# Interface variants of a minibinder against SufU

The target is the zinc-dependent sulfurtransferase SufU, and the binder is a 94-residue minibinder. All structures and binding changes here come from a model's predictions for each variant, not from measurement.

Target sequence: MSDIRELYQQVIFDHYRSPHNRHDVDHASHAAEGYNPLCGDRVKLALRVEDGIVTEVGFDGEGCAIATASASLMTDLIKGKTLEQAEALIQRFHGMVTSEDEPAQRDTEGLGKTTILAGVREFPARVKCATLAWRTLEAALQGAEHEE

Starting design: SGMEELKRAILRALRRLRAMESVEEEDLRELFRLFDAFREVMVAKGVPRHEAEGVVSMMKDRLRGALGKPELMKAVLDSIYLDIELIFNRLKRQ

In silico complex, binder last:
């Protein structure tokens, strides 16, 4: 039953109506903006990284329920993580929503509540909604490293 | 039911706007009134008012930001259509 409505669980609605970490970050060390031209979603992301640890994270933007909930869930997940852990989670999330492997064989360790987005792989246009925040995070981490 | 009739009215308004070559601010007036009713439905189903206000405000702001940009307007209307269907589905299961 490939009904996209079954993807939208209560957790998605809760994070859409009351996003976590939707705020500015004072003294951000890393920042980026992402844009999904297919539906006009945009995400601004800012991080404060201290001694290799993400100590604060915030986002803002406009988007669909999936993009907003993905950003909310992602920012909850990476707060307190090392940069190396955040990079690993980006790759695991990408694999989770794009992999052709059987569900039991995917490496989703540490993804927590973001795993509810796994079903988005059945709806290719929604994959870009779900990954927008994660691509923005990846850009934020790479951009600051180049400036240093 | 009244909730189902509101859902159908919102989706019909979205389809009408989607079919237009150009959407002007005046064309959004009916849809925005329907969004205000949608806010009240969310509140009646237990969504805190400030959260319901935020959802509706973001939908309105996305549409306002797409005025004068026909391709973006189509994408935003399609996105909101889906979100409306999914939110009503969650509200029905309360």
């Amino acid at each position: 039953m490939s009904d996209i409505r079954e993807l939208y669980q209560q957790v998605i609605f809760d994070h859409y109506r009351s996003p976590h970490n939707r705020h500015d970050v004072d003294h951000a060390s890393h920042a980026a903006e992402g844009y999904n031209p297919l539906c006009g979603d945009r995400v601004k992301l800012a991080l404060r990284v201290e001694d290799g640890i993400v100590t604060e994270v915030g986002f803002d933007g406009e988007g669909c329920a999936i993009a907003t909930a993905s950003a909310s869930l992602m920012t909850d997940l990476i707060k307190g993580k090392t940069l190396e852990q955040a990079e690993a989670l980006i790759q695991r999330f990408h694999g989770m929503v794009t992999s052709e492997d059987e569900p039991a064989q995917r490496d989703t360790e540490g993804l927590g509540k973001t795993t509810i987005l796994a079903g988005v792989r059945e709806f290719p246009a929604r994959v870009k909604c779900a990954t927008l925040a994660w691509r923005t995070l990846e850009a934020a981490l790479q951009g600051a490293e180049h400036e240093e | 039911s009244g909730m189902e009739e509101l859902k159908r009215a919102i989706l019909r308004a979205l389809r009408r706007l989607r079919a237009m070559e150009s959407v002007e601010e005046e064309d959004l007036r009916e849809l925005f009134r329907l969004f205000d009713a949608f806010r009240e439905v969310m509140v009646a189903k237990g969504v805190p008012r400030h959260e319901a206000e935020g959802v509706v405000s973001m939908m309105k702001d996305r549409l306002r930001g797409a005025l004068g940009k026909p391709e973006l307007m189509k994408a935003v209307l399609d996105s909101i259509y889906l979100d409306i269907e999914l939110i009503f589905n969650r509200l029905k299961r309360q």

The binder meets the target mainly through helices 3 and 4. On helix 3, E51 forms a salt bridge with target R17, R62 forms another with target D41, and D61 lies near target E62. On helix 4, D83 hydrogen-bonds to the backbone of target A65, while I87, R90 and L91 join loop residue V47 around target F13. Each variant is built on and compared with the parent, the best design so far.

## 1. E51K/A75I/R90A

With E51K/A75I/R90A in place, predicted binding is far weaker than for the parent. No reliable complex emerges, so only the old contacts offer clues. E51K puts a positive charge where glutamate paired with target R17, A75I adds bulk against target C39, and R90A removes a side chain spanning target Q9, Q10 and F13. Any of these could contribute.

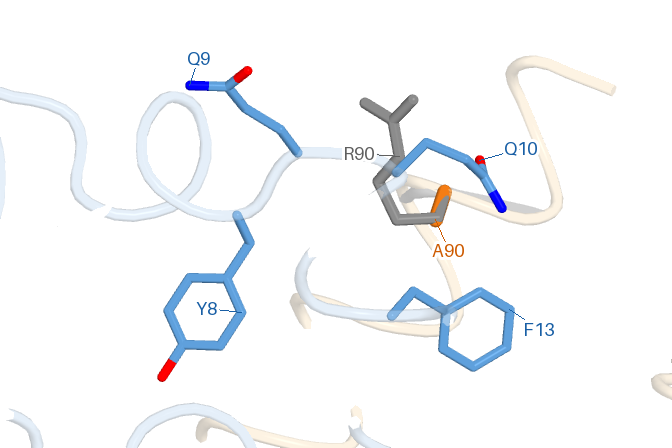
R90A overlaid on the parent's pose, with the old side chain gray, the new one orange, and target Y8, Q9, Q10 and F13 blue. Dashes in these pictures mark polar contacts in a single prediction; only those that persist from model to model count as bonds in the text.

## 2. V76F

The binder with V76F is a far weaker predicted hit than the parent. Valine on helix 4 only grazes target C39, and the phenylalanine variant cannot be placed with confidence. The ring may be too large for this site, though such a light contact does not settle the cause.

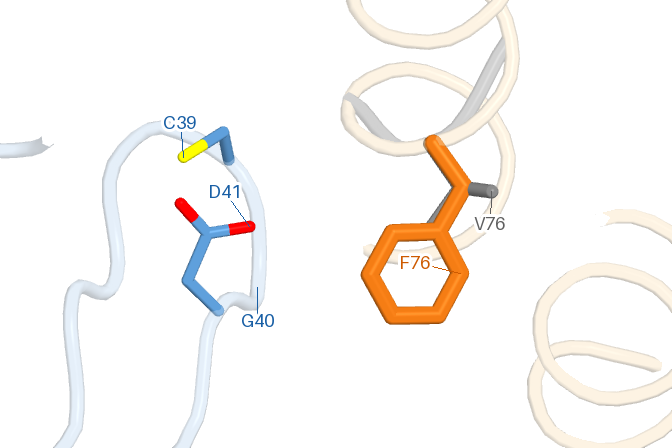
V76F overlaid on the parent's pose, beside target C39, G40 and D41.

## 3. R62Y

The R62Y replacement severely compromises predicted affinity. The parent's arginine pairs with target D41 and rests against target G63, whereas the variant has no dependable binding mode. Tyrosine keeps a large side chain but loses the charge, suggesting that this site needs a flexible, positive partner for the target's aspartate.

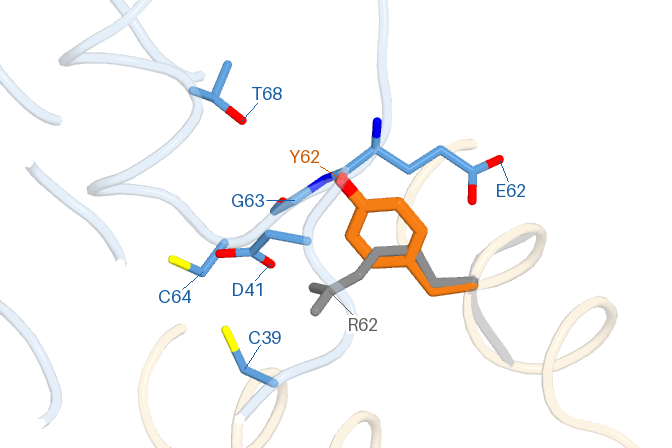
R62Y overlaid on the parent's pose, near target C39, D41, G63 and C64.

## 4. R62G/L72D/N89Y

If the binder takes on R62G/L72D/N89Y, its complex is expected to form far less readily. The new contacts are uncertain, but glycine forfeits the bridge to target D41 and may loosen helix 3. On helix 4, the parent's L72 only brushes target Y35 and G40, and its N89 skims target R5. Losing binder R62 is a plausible cause, although it is not isolated here.

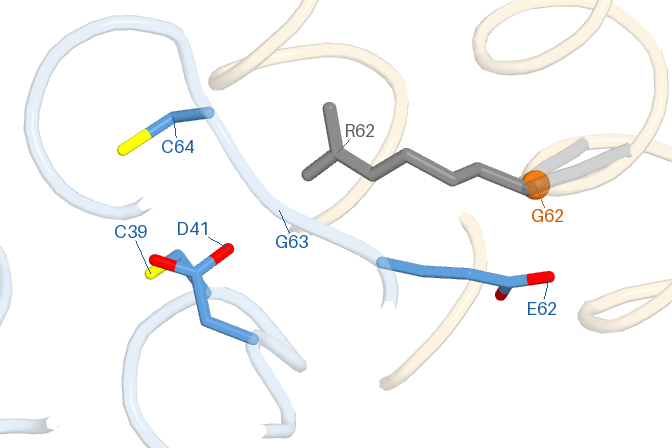
R62G overlaid on the parent's pose, near target D41, E62 and G63.

## 5. E51Q/D83I

The predicted binding outcome for E51Q/D83I is a large loss against the parent. The variant finds no convincing fit. Glutamine removes the charge facing target R17, and the isoleucine side chain cannot accept a hydrogen bond from the backbone of target A65. Either lost polar interaction might explain the result.

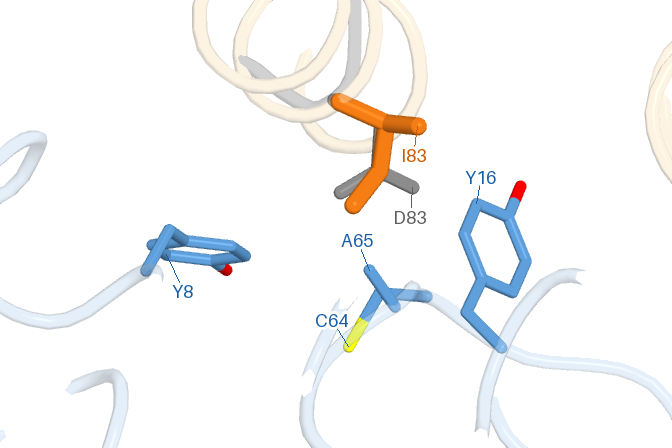
D83I overlaid on the parent's pose, among target Y8, Y16, C64 and A65.

## 6. M59R/D83E/I87M

With M59R/D83E/I87M in place, modelled binding is much weaker than for the parent. M59R introduces charge at the edge of target Y16, D83E lengthens the acid that reaches target A65, and I87M swaps a branched side chain for a flexible one against target F13 and Y16. Keeping the charge at binder position 83 may not be enough, but the pose is unreliable and the effects cannot be separated.

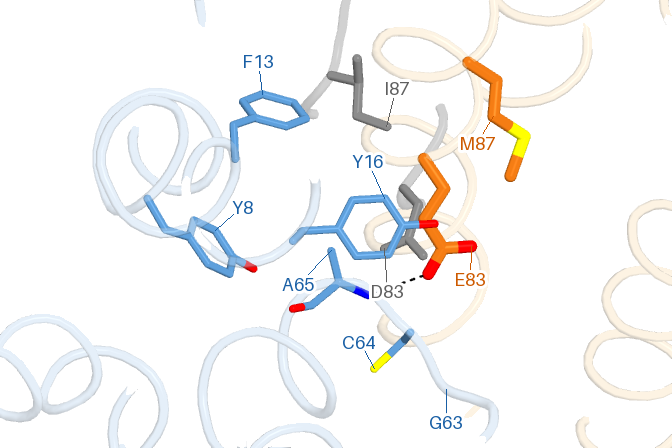
D83E and I87M with target F13, Y16, C64 and A65.

## 7. D61S/N89H

The binder with D61S/N89H is a far stronger predicted hit and becomes the parent. On helix 3, D61 held a negative charge close to target E62, while S61 hydrogen-bonds to that glutamate. Binder H89 also rests against target R5, which asparagine hardly reached. Turning repulsion into a hydrogen bond is a reasonable explanation, though both replacements may contribute.

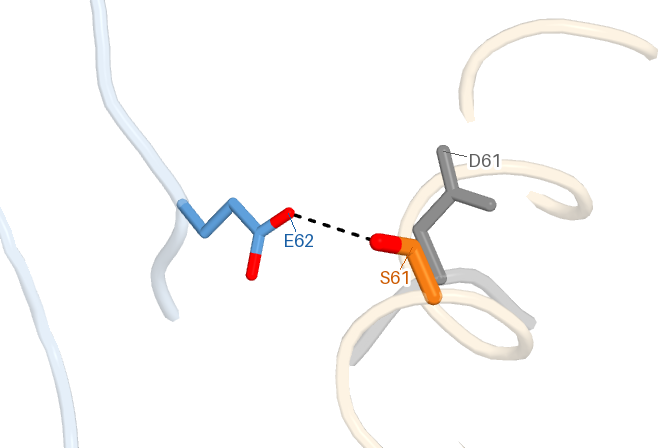
D61S beside target E62.

## 8. E51I/L91I/Q94I

The E51I/L91I/Q94I replacements sharply reduce predicted affinity. In the parent, E51 bridges to target R17 and hydrogen-bonds to target S18, neither of which an isoleucine side chain can do. L91I reshapes a contact with target F13, and Q94I alters the terminal residue at the fringe of target Q10 and F13. The lost polar contacts are likely contributors, but there is no trustworthy pose to check.

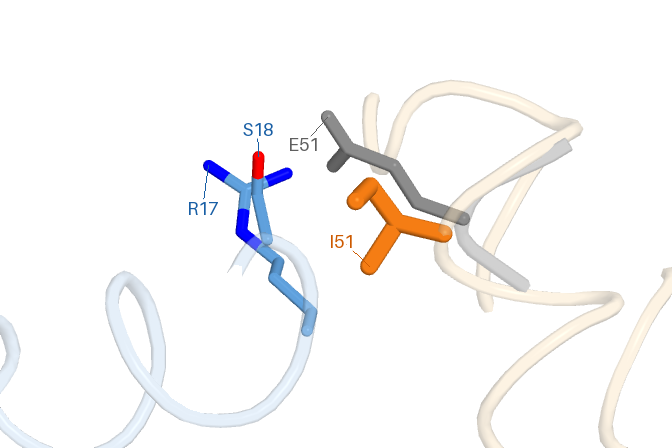
E51I overlaid on the parent's pose, beside target R17 and S18.

## 9. E51S/M59V/L72V

If the binder undergoes E51S/M59V/L72V, its complex is predicted to form much less readily. S51 hydrogen-bonds to target S18 and the backbone of target R17, but the salt bridge is gone. Both valines remain marginal contacts. Elsewhere, binder V47, L82 and H89 lose their packing against target F13, R126 and R5, respectively. Neutral hydrogen bonds may be a poor substitute for the charge pair, although the valines could also matter.

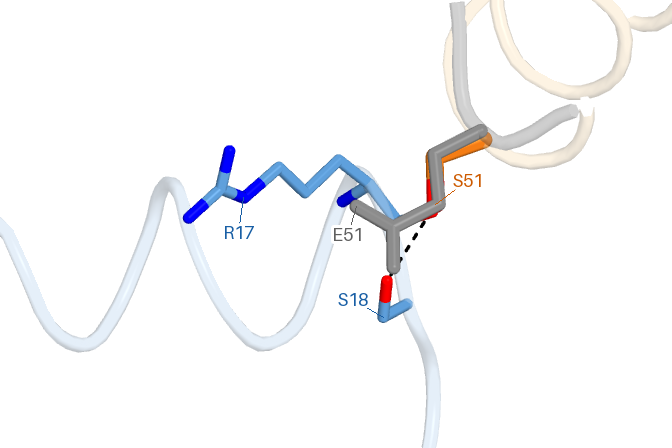
E51S beside target R17 and S18.

## 10. E51P

Relative to the parent, the computed binding outcome for E51P is a large loss. Proline still touches target R17 but gives up the salt bridge and the hydrogen bond to target S18. It may also disturb helix 3, yet the missing negative charge is common to every replacement tried here.

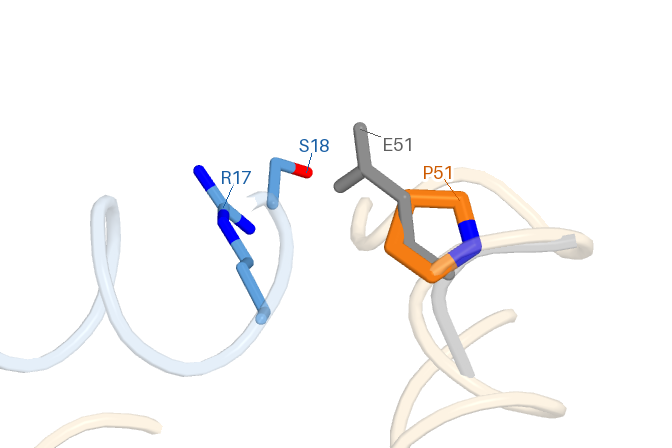
E51P beside target R17 and S18.

## 11. D83Y

With D83Y in place, predicted binding falls far below that of the parent. Aspartate fits against target C64 and A65 and bonds to the latter's backbone, while the tyrosine variant has no well-defined placement. Together with the variants carrying isoleucine or glutamate here, this single replacement suggests that the target loop prefers a short hydrogen-bond acceptor.

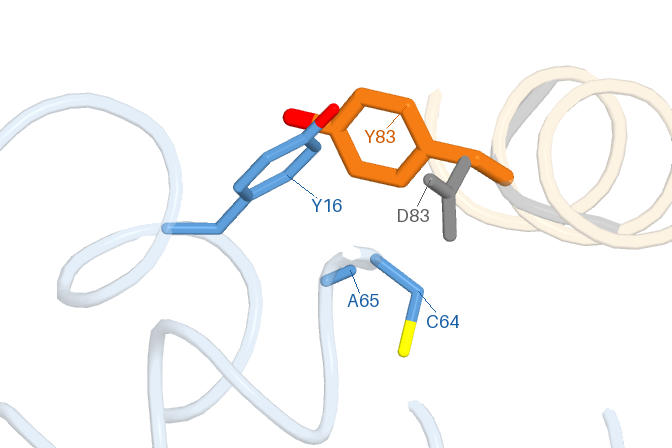
D83Y overlaid on the parent's pose, near target Y16, C64 and A65.

## 12. R90V

The binder with R90V is a stronger predicted hit, and the replacement is carried forward. Valine on helix 4 keeps the packing against target Q9, Q10 and F13 without arginine's hydrogen bond to Q10. Binder M42 now reaches target F13, binder L86 moves from target Y8 to Q9, and binder H89 leaves target R5 to hydrogen-bond with Q9. Binder L82 loses touch with target I4. A compact nonpolar side chain may let the binder settle better against this target helix.

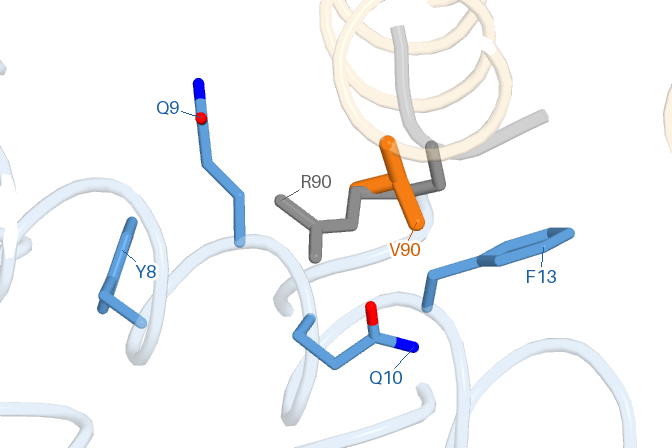
R90V with target Y8, Q9, Q10 and F13.

## 13. A75G/L82D/H89N

The A75G/L82D/H89N replacements boost predicted affinity, and all three pass into the parent. D82 makes a salt bridge with target R126, where leucine offered only packing. G75 retains just a light touch on target L38 and C39, and N89 lies against target Q9 without histidine's hydrogen bond. Binder R93 now bonds to Q9 and gives up a salt bridge with target E6, while binder E51 loses its packing on target S18. The new charge pair may drive the gain, but no variant tests it alone.

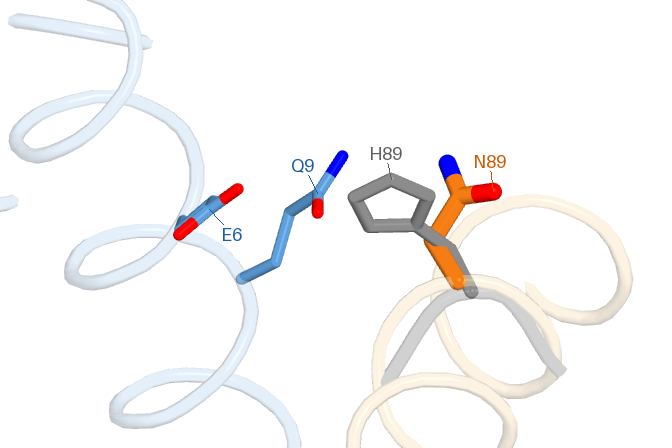
H89N beside target E6 and Q9.

## 14. R62L/N89S/R93D

If the binder takes on R62L/N89S/R93D, its complex is expected to form far less readily. Leucine cannot reproduce arginine's bridge to target D41 or its hydrogen bond to the backbone of target C39. N89S shortens a contact with target Q9, and R93D puts an acid near target E6. Lost attraction and new repulsion could both contribute, though the variant's geometry is unresolved.

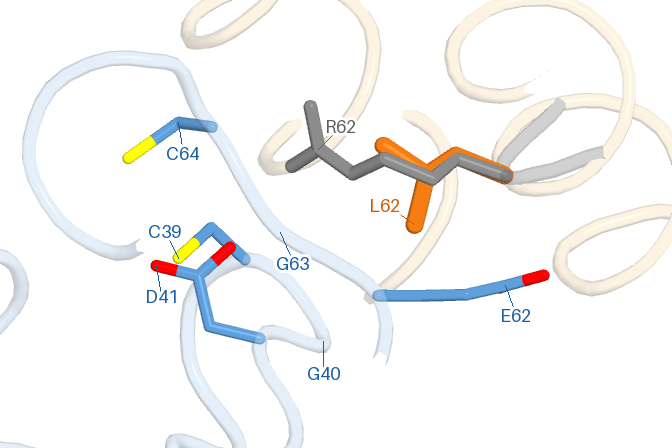
R62L overlaid on the parent's pose, near target C39, D41, G63 and C64.

## 15. V47W/P48E/I87Y

The predicted binding outcome for V47W/P48E/I87Y is a loss, so the parent stays. In the binder loop, W47 keeps target F13 and adds target R17, which E48 only grazes, as proline did. Y87 extends beyond target F13 and Y16 to A65. Binder L91 gains contact with target F13, but binder M42 loses it, and binder V55 leaves target R17. The larger rings may make their contacts at their neighbors' expense.

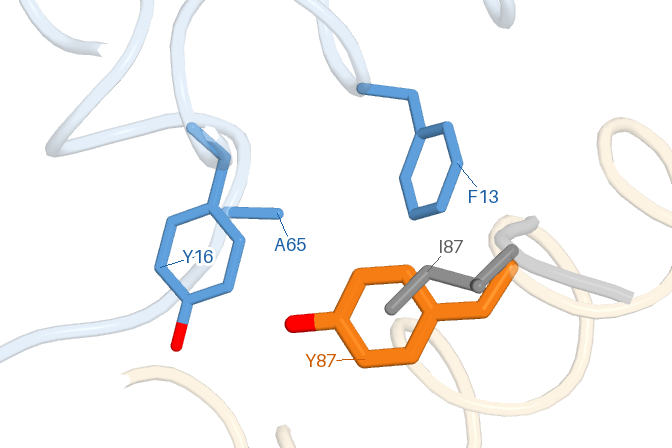
I87Y with target F13, Y16 and A65.

## What the predictions favor

The best design is variant 13, whose predicted binding is far stronger than the start's and whose interface is confidently modelled. It carries D61S/A75G/L82D/R90V, with position 89 back to asparagine.

Final design: SGMEELKRAILRALRRLRAMESVEEEDLRELFRLFDAFREVMVAKGVPRHEAEGVVSMMKSRLRGALGKPELMKGVLDSIYDDIELIFNVLKRQ

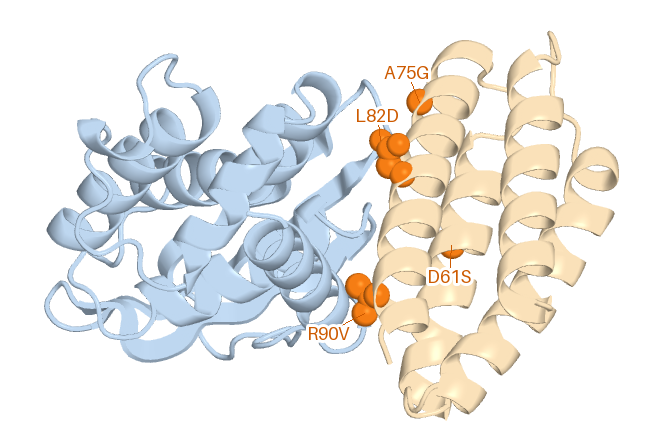
The final complex, with the target pale blue, the binder pale orange, and side chains that differ from the start as orange spheres.

The predictions favor a binder that complements the target's charges: glutamate at 51 for target R17, arginine at 62 for target D41, and aspartate at 82 for target R126. They also favor a small neutral hydrogen-bond donor at 61, facing target E62, and aspartate at 83, against the backbone of target A65. Single replacements support the choices at binder positions 51, 62 and 83, while those at 61 and 82 rest on combined edits.

Around target F13 and Y16, the preferred binder surface is nonpolar and moderate in size, made of M42, V47, V55, L86, I87 and V90, with valine outperforming arginine at 90. The predictions argue against removing the charges at binder positions 51 and 62, placing an aromatic ring at 76 or 83 and, less certainly, keeping an acid at 61 or enlarging 47 and 87.